# Mutating a minibinder against a SWIM zinc finger protein

The target was a SWIM zinc finger family protein from an unclassified Endozoicomonas, possibly a single domain of it.

Target sequence: MHSLNPDLIDLFRAKTAQRGVDYFRRNKVISLELDDETGILSGQVKGSEGRVYLVDIELNPYPDDPAEDAVSGTCTCPIQFNCKHVCALMLRAEKHFGRGSN

Starting binder: GLKKILKKGKKNLKEMKKMFKIAQKLYEIGKGGKKGKKLKKILKQIEKSLKDYEKALKNPENYSEDLFEQIVNSNFELFKWQVKKLIYVFKHQ

Computed backbone of the complex, before any changes:
Amino acid sequence: MHSLNPDLIDLFRAKTAQRGVDYFRRNKVISLELDDETGILSGQVKGSEGRVYLVDIELNPYPDDPAEDAVSGTCTCPIQFNCKHVCALMLRAEKHFGRGSN
Amino acid sequence: GLKKILKKGKKNLKEMKKMFKIAQKLYEIGKGGKKGKKLKKILKQIEKSLKDYEKALKNPENYSEDLFEQIVNSNFELFKWQVKKLIYVFKHQ
């Protein structure tokens, strides 16, 4: 099963999500790690011109405030926050962890 | 255009400087508490984000117009998120 979760895509602005899906499908996400103790999802995403960006996503950063933005990812790229690289990593993580099925 | 994006960025920077002053005061109040080291770490991240934002606004020619607009918007959102995080840690200390 290779469907993309539309709820994850809708967390991002339309153009960001489009570029993030493109990066995910082109296998630009080259590493993925979940730190169970901190709840931080980390990974490396290939950019243009041979650059590699480091992405960190905090899962459930504000458990006491459900009205907060559910996407809180940082990146070493110039956008730094909730960029296409964050989107791509999140999609890769959902595929890897989300159901355990292929 | 570029002039409109720069005007927005300068307005955001003024707000960020005000929020940074508040974050500094909260750190000074809470630094002796259980999560004082975490507060200091977040404050340093806030300060770096402010300096990076200011530098970007002074050098808009380093970016395409589309990229610069994304930076002006997303880096402001990052800063606000970091301030919220500091306030959250302060309140739950």
């Amino acid at each position: 099963m290779h469907s993309l979760n539309p709820d994850l895509i809708d967390l991002f602005r339309a153009k960001t999500a489009q570029r993030g899906v493109d990066y995910f499908r082109r296998n630009k996400v080259i590493s993925l790690e979940l730190d169970d103790e901190t709840g931080i999802l980390s990974g490396q995403v290939k950019g243009s011109e041979g650059r590699v960006y480091l992405v960190d996503i905090e899962l459930n950063p504000y458990p006491d405030d459900p009205a907060e933005d559910a996407v809180s990812g940082t990146c070493t790229c110039p956008i730094q926050f909730n960029c296409k690289h964050v989107c791509a990593l999140m999609l890769r993580a959902e595929k890897h962890f989300g159901r355990g099925s292929n | 255009g570029l002039k409109k994006i720069l005007k927005k960025g300068k307005k955001n920077l003024k707000e960020m400087k005000k929020m940074f002053k508040i974050a500094q005061k909260l750190y000074e109040i809470g630094k002796g508490g259980k999560k004082g080291k975490k507060l200091k770490k977040i404050l340093k991240q806030i300060e770096k984000s402010l300096k990076d934002y200011e530098k970007a606004l002074k050098n808009p020619e380093n970016y395409s117009e589309d990229l610069f607009e994304q930076i002006v918007n997303s880096n402001f959102e990052l800063f606000k998120w970091q301030v919220k995080k500091l306030i959250y840690v302060f309140k739950h200390q």

All structures and binding changes described here were computed, and none was observed experimentally.

Design 1. With lysine in place of Leu78 and tyrosine in place of Lys84, both in the binder's third helix, predicted affinity moved downward. Lys78 hydrogen-bonded to target Gln80, where leucine had packed, and stayed against Phe81. Tyr84 traded a salt bridge with target Glu68 for contacts with Tyr62 and Asp65. Binder Asn75 lost its hydrogen bonds to target Gln80 and the Ile79 backbone, possibly outweighing the gains.

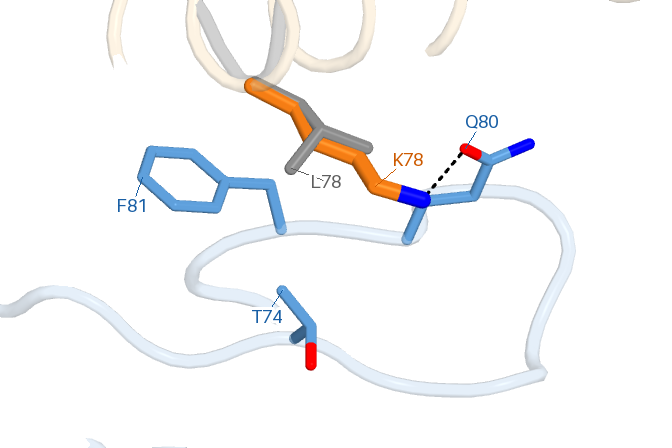
Lysine in place of Leu78 near target Gln80 and Phe81, with the old side chain gray, the new one orange and target residues blue. The close-ups each come from a single predicted structure, whose polar contacts are dashed; the discussion ignores those that don't recur across predictions.

Design 2. The variant with proline in place of Ser74 and histidine in place of Lys84 was predicted to lose much affinity. It could not be placed reliably on the target. Ser74 had hydrogen-bonded to the backbone of target Ile79, and proline may have distorted the helix, though histidine's share was unknown.

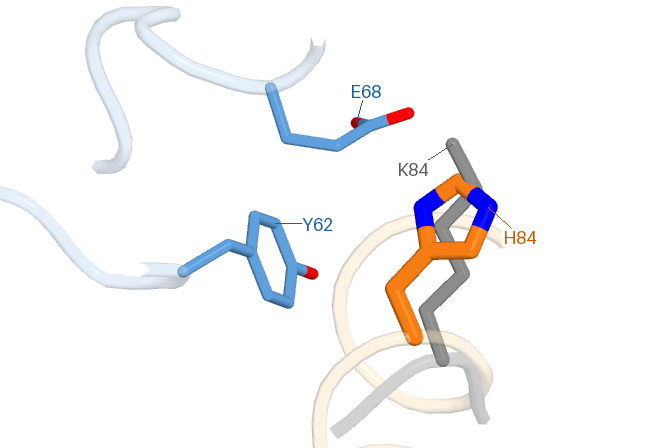
Histidine in place of Lys84, with target Tyr62 and Glu68.

Design 3. Phenylalanine in place of Asn75 was a predicted setback. The ring lay against target Gln80 but could not replace asparagine's hydrogen bonds to that loop. Binder Asp66 gained a salt bridge with target Arg19, while binder Ile71 and Leu78 lost their packing on Pro78 and Gln80, respectively.

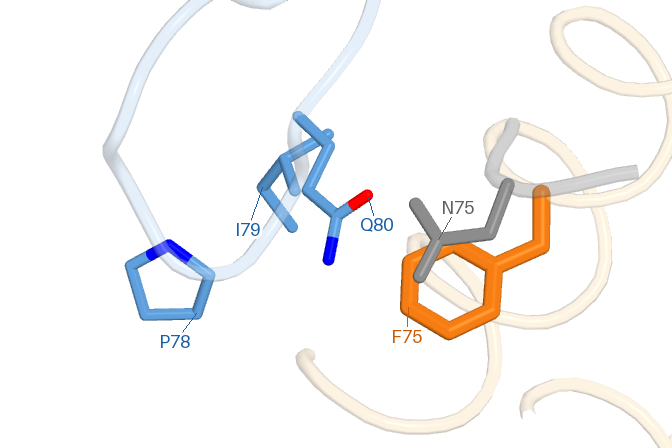
Phenylalanine in place of Asn75, with target Pro78, Ile79 and Gln80.

Design 4. Under glycine in place of Lys85, computed affinity fell. The salt bridge to Glu58, on a target strand, disappeared, as did binder Trp81's packing there and binder Tyr88's hydrogen bond to target Asp64. Both lysine's charge and its greater tendency to form helix probably mattered.

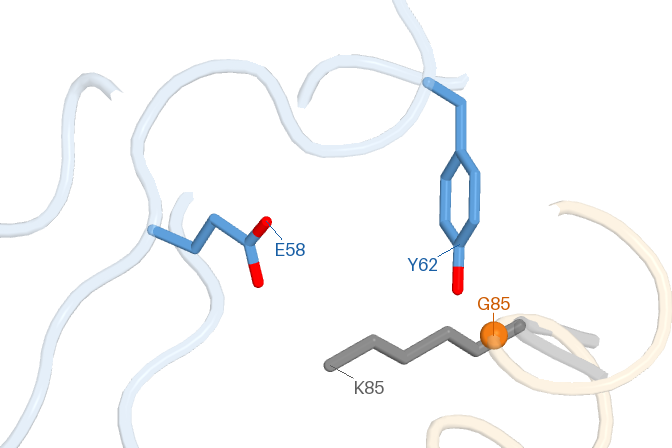
Glycine in place of Lys85, with target Glu58 and Tyr62.

Design 5. Leucine in place of Asp52, in the second helix, and histidine in place of Asn75 were predicted to weaken binding greatly. No dependable complex emerged. Asp52 had only grazed target Gln80, making the loss of Asn75 the likelier, though unproven, cause.

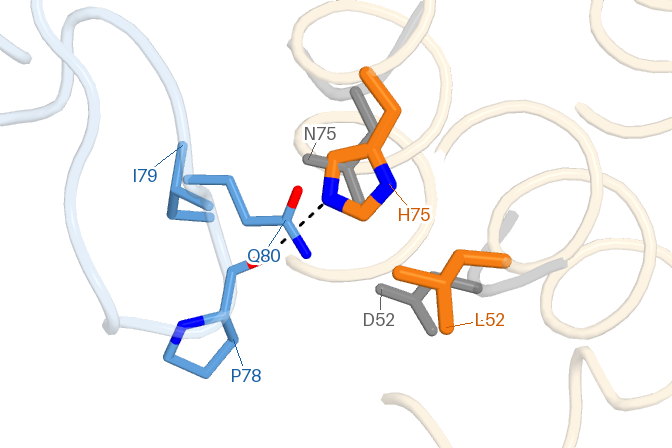
Histidine in place of Asn75 and leucine in place of Asp52, with target Pro78, Ile79 and Gln80.

Design 6. Serine in place of Asn75 with arginine in place of Tyr88 was a large predicted setback. The shorter serine still bonded to target Gln80 but missed the Ile79 backbone. Arginine found no lasting partner, whereas tyrosine had packed against target Tyr62 and hydrogen-bonded to Asp64.

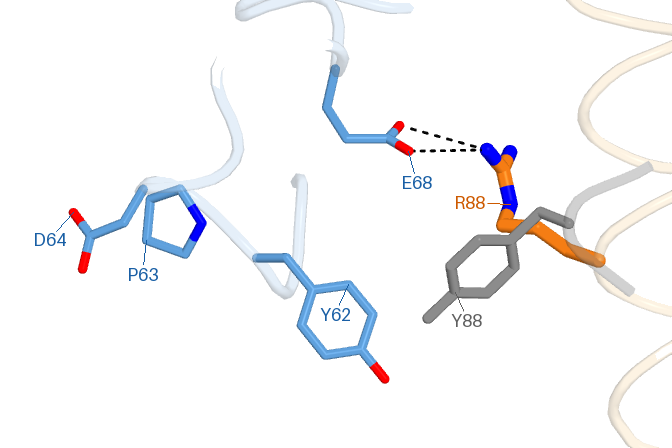
Arginine in place of Tyr88, with target Tyr62, Pro63 and Asp64.

Design 7. With tyrosine in place of Asp52 and glutamine in place of Glu77, predicted affinity hardly moved. Tyr52 reached target Gln80 and the Pro78 backbone, and Gln77 rested on Phe81 as glutamate had. Binder Asp66 and Gln70 engaged target Arg19, while binder Leu78 left Gln80. The added contacts brought no clear benefit, and the mutations were dropped.

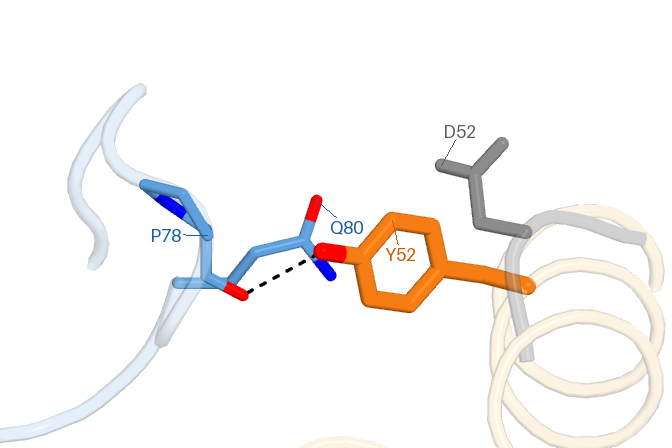
Tyrosine in place of Asp52, with target Pro78 and Gln80.

Design 8. The variant with alanine in place of Asn75 was expected to lose much of its affinity. Its position on the target was uncertain. A methyl group cannot hydrogen-bond, so this lone mutation suggested that the polar link to the target's Pro78–Gln80 stretch was an anchor.

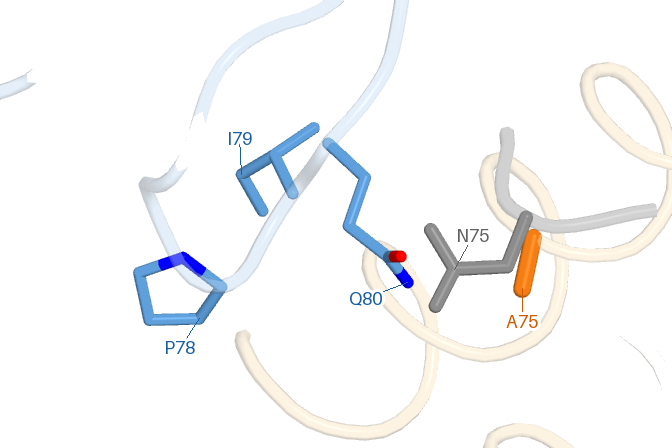
Alanine in place of Asn75, with target Pro78, Ile79 and Gln80.

Design 9. Serine in place of Asp52 and threonine in place of Trp81 made a predicted setback. Position 52 remained marginal. Tryptophan had spanned target Glu58, Ser72 and Phe81 and hydrogen-bonded to Tyr62 and Ser72, but the small threonine reached only Phe81. Binder Ser74 also lost its bond to target Ile79. The starting binder remained the best design so far.

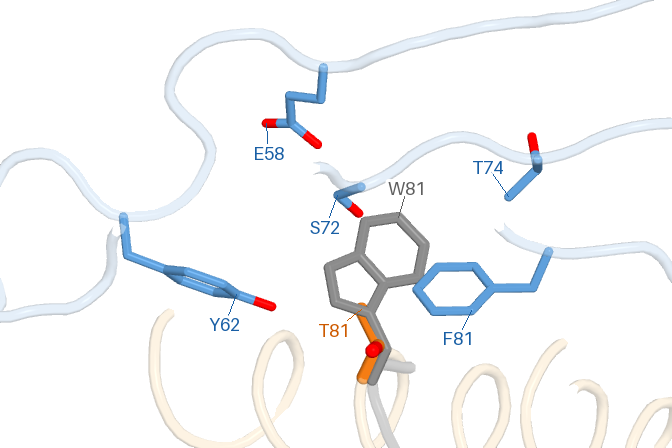
Threonine in place of Trp81, with target Glu58, Tyr62, Ser72 and Phe81.

Design 10. Under arginine in place of Asn75 and histidine in place of Lys84, predicted affinity rose. Arg75 packed along target Gln80 and hydrogen-bonded to the Pro78 backbone, apparently a new way to hold the same loop. His84 lay against target Tyr62, giving up lysine's salt bridge with Glu68. Binder Ser74 lost its bond to target Ile79, and binder Leu78 its packing on Gln80. Neither mutation could be credited alone, and both were carried forward.

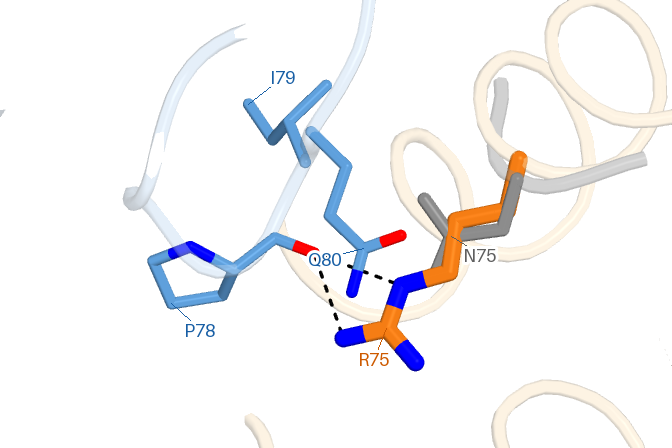
Arginine in place of Asn75, with target Pro78, Ile79 and Gln80.

Design 11. The variant with glutamate in place of Asp66 and isoleucine in place of Leu78 was predicted to bind far more weakly. It had no reliable binding geometry. In the best design so far, Asp66 paired with Arg19 on a target helix and Leu78 packed against Phe81. Those contacts did not explain so large an effect from such conservative substitutions.

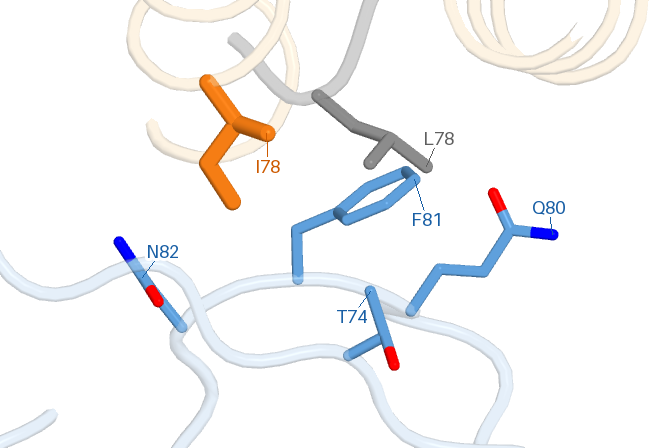
Isoleucine in place of Leu78, with target Gln80 and Phe81.

Design 12. Asparagine in place of Ser74 was a predicted improvement. Serine had by now only brushed target Ile79 and Phe81. Asparagine packed against Ile79 and hydrogen-bonded to Arg13 and the backbones of Phe81 and Asn82. Its amide, both donor and acceptor, seemed well matched to this polar site. This became the best design so far.

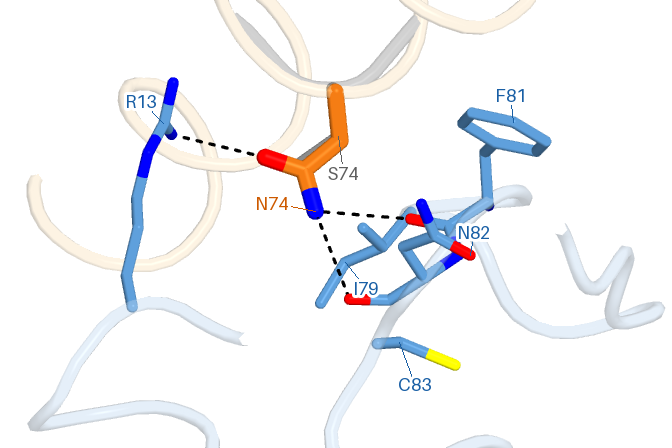
Asparagine in place of Ser74, with target Arg13, Ile79, Phe81 and Asn82.

Design 13. With tyrosine in place of Lys85 and tryptophan in place of His92, modelled affinity declined. Tyr85 packed against target Tyr62, and Trp92 covered Asp64 and Asp65, where histidine had made little contact. As in design 4, both the salt bridge and binder Trp81's packing with target Glu58 vanished, again suggesting a need for positive charge at 85.

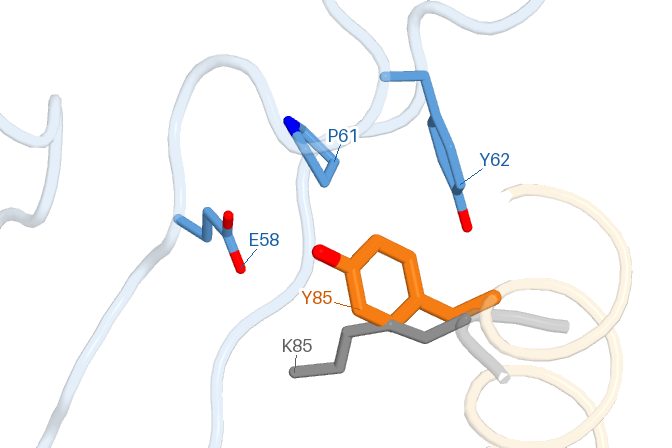
Tyrosine in place of Lys85, with target Glu58 and Tyr62.

Design 14. The variant with valine in place of Arg75 and methionine in place of Trp81 was predicted to lose affinity. Valine touched target Gln80 but could not bond to the Pro78 backbone. Methionine kept Phe81 while losing Glu58 and Ser72. Binder Asp52 gained a hydrogen bond to target Gln80, and binder Asn74 lost one to Asn82.

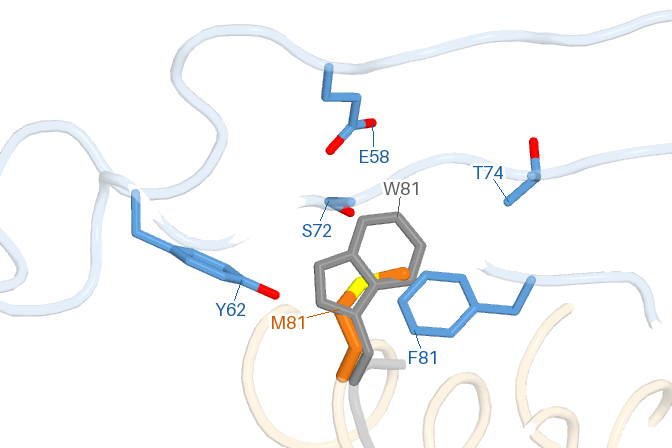
Methionine in place of Trp81, with target Glu58, Ser72 and Phe81.

Design 15. Lysine in place of Leu78 was a neutral change in the prediction. Its hydrocarbon chain preserved the packing against target Phe81, and its amine added a hydrogen bond to Gln80, perhaps worth little in competition with water. It was not adopted.

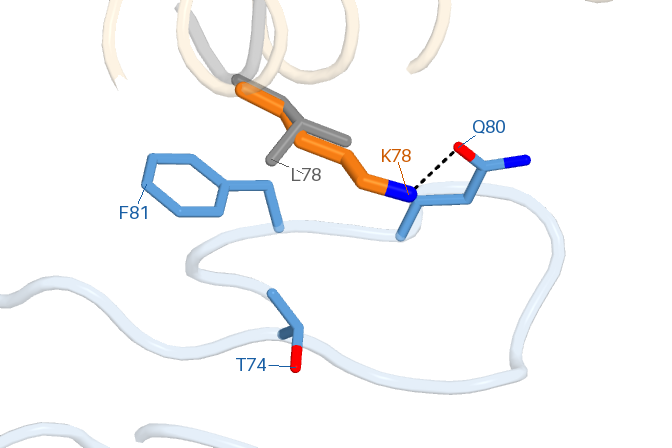
Lysine in place of Leu78, with target Gln80 and Phe81.

Design 16. Under valine in place of Leu78 and asparagine in place of Tyr88, predicted affinity dropped sharply. No trustworthy complex resulted. Leucine had packed against target Phe81, and tyrosine against Tyr62 and Asp64, with hydrogen bonds to the latter. Either shorter side chain may have fallen out of reach.

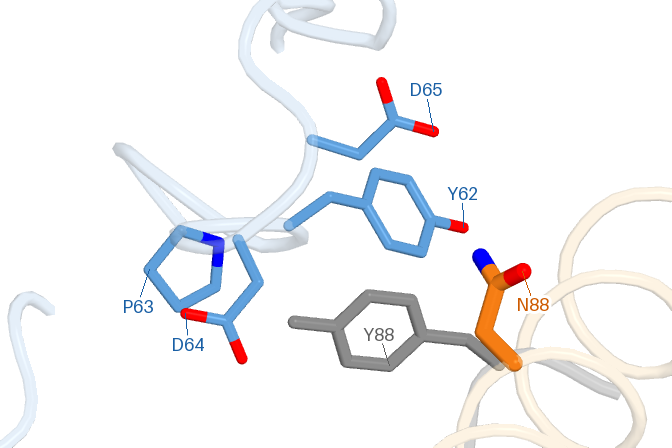
Asparagine in place of Tyr88, laid onto the earlier design's pose, with target Tyr62, Pro63 and Asp64.

Design 17. The variant with phenylalanine in place of Glu77 was expected to lose affinity. Both side chains packed against target Phe81, so the contacts left the loss unexplained.

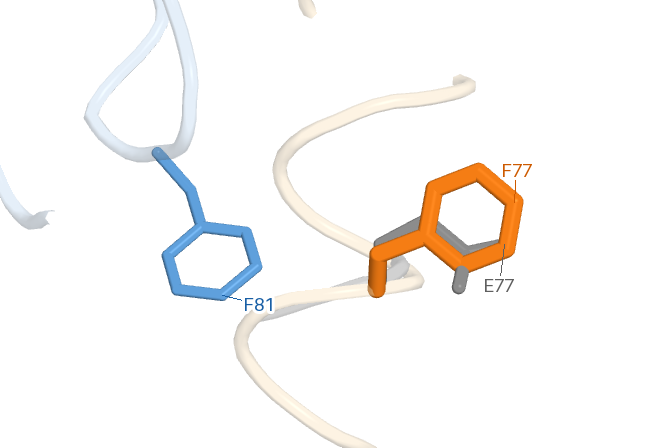
Phenylalanine in place of Glu77, with target Phe81.

Design 18. Tryptophan in place of Asn74 was a large predicted setback. The indole packed against target Arg13, Ile79 and Asn82 but made none of asparagine's hydrogen bonds. Binder Asp66 also lost target Arg19, and binder Trp81 its bond to Ser72, suggesting that the bulk shifted the helix.

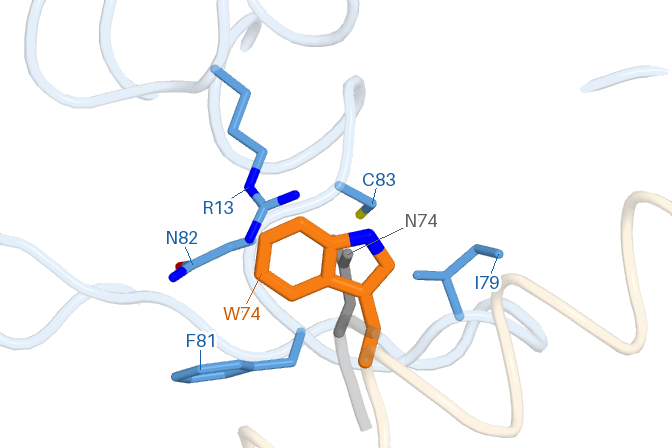
Tryptophan in place of Asn74, with target Arg13, Ile79, Phe81 and Asn82.

Design 19. With lysine in place of Leu78 and tyrosine in place of His84, predicted affinity moved upward, and both were kept. Lys78 repeated its contacts from design 15. Tyr84 retained histidine's packing against target Tyr62, added Pro63, and hydrogen-bonded to Asp65 and the Asp64 backbone. Binder Trp81 now packed against target Tyr62 and binder Lys91 paired with Asp64, although binder Tyr88 lost its Tyr62 contact and an Asp64 hydrogen bond. Since Lys78 alone had been neutral, tyrosine probably drove the gain. The same residues had hurt in design 1, so their value apparently depended on having Asn74 or Arg75.

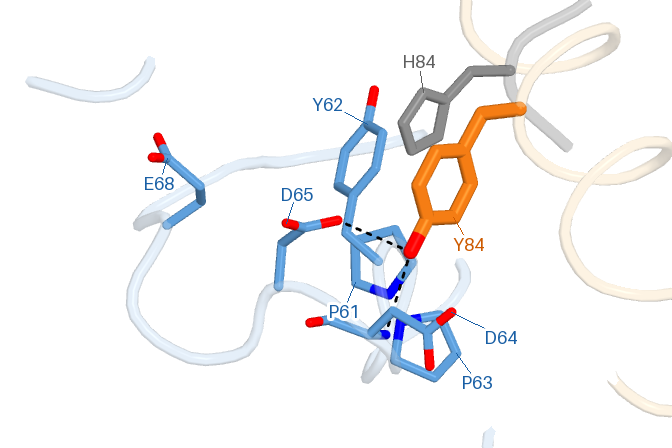
Tyrosine in place of His84, with target Tyr62, Pro63, Asp64 and Asp65.

Design 19 was the best overall, carrying Asn74, Arg75, Lys78 and Tyr84. Its modelled interface was confident, and its predicted binding far better than the starting binder's.

Final binder: GLKKILKKGKKNLKEMKKMFKIAQKLYEIGKGGKKGKKLKKILKQIEKSLKDYEKALKNPENYSEDLFEQIVNNRFEKFKWQVYKLIYVFKHQ

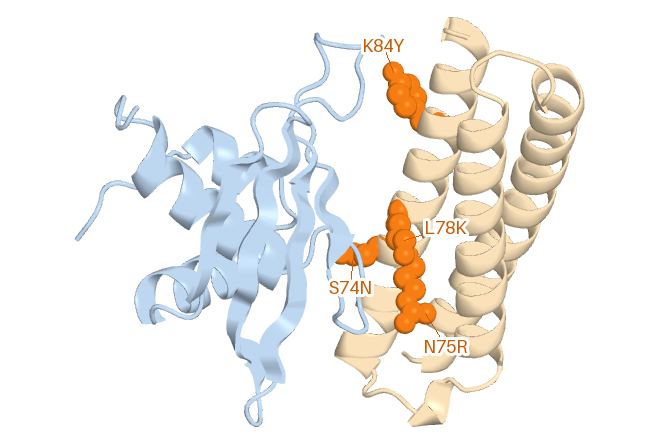
The final complex, with the target pale blue, the binder pale orange and side chains differing from the start as orange spheres.

For this target, the predictions favored a helix that gripped two loops and the strands between them. At the target's Pro78–Asn82 loop, they favored hydrogen bonds to the backbone, from a compact amide at binder position 74 and arginine at 75. Binder Leu67, Gln70 and Ile71 packed against target Ile79 or Pro78, Glu77 and a leucine or lysine at 78 against Phe81, and Asp66 paired with Arg19. In the middle, the predictions favored tryptophan at 81, spanning target Glu58, Ser72 and Phe81, and lysine at 85 opposite Glu58. Along the target's acidic Tyr62–Asp65 loop, they favored tyrosine at 88 and, once the other loop was secured, at 84, with binder Lys91 and His92 meeting Asp64.

The predictions argued against a bulky ring at 74, nonpolar residues at 75, phenylalanine at 77 and removing the charge at 85. Less certainly, because they came only in paired mutations, they disfavored proline at 74, isoleucine or valine at 78, smaller residues at 81 and replacing Tyr88.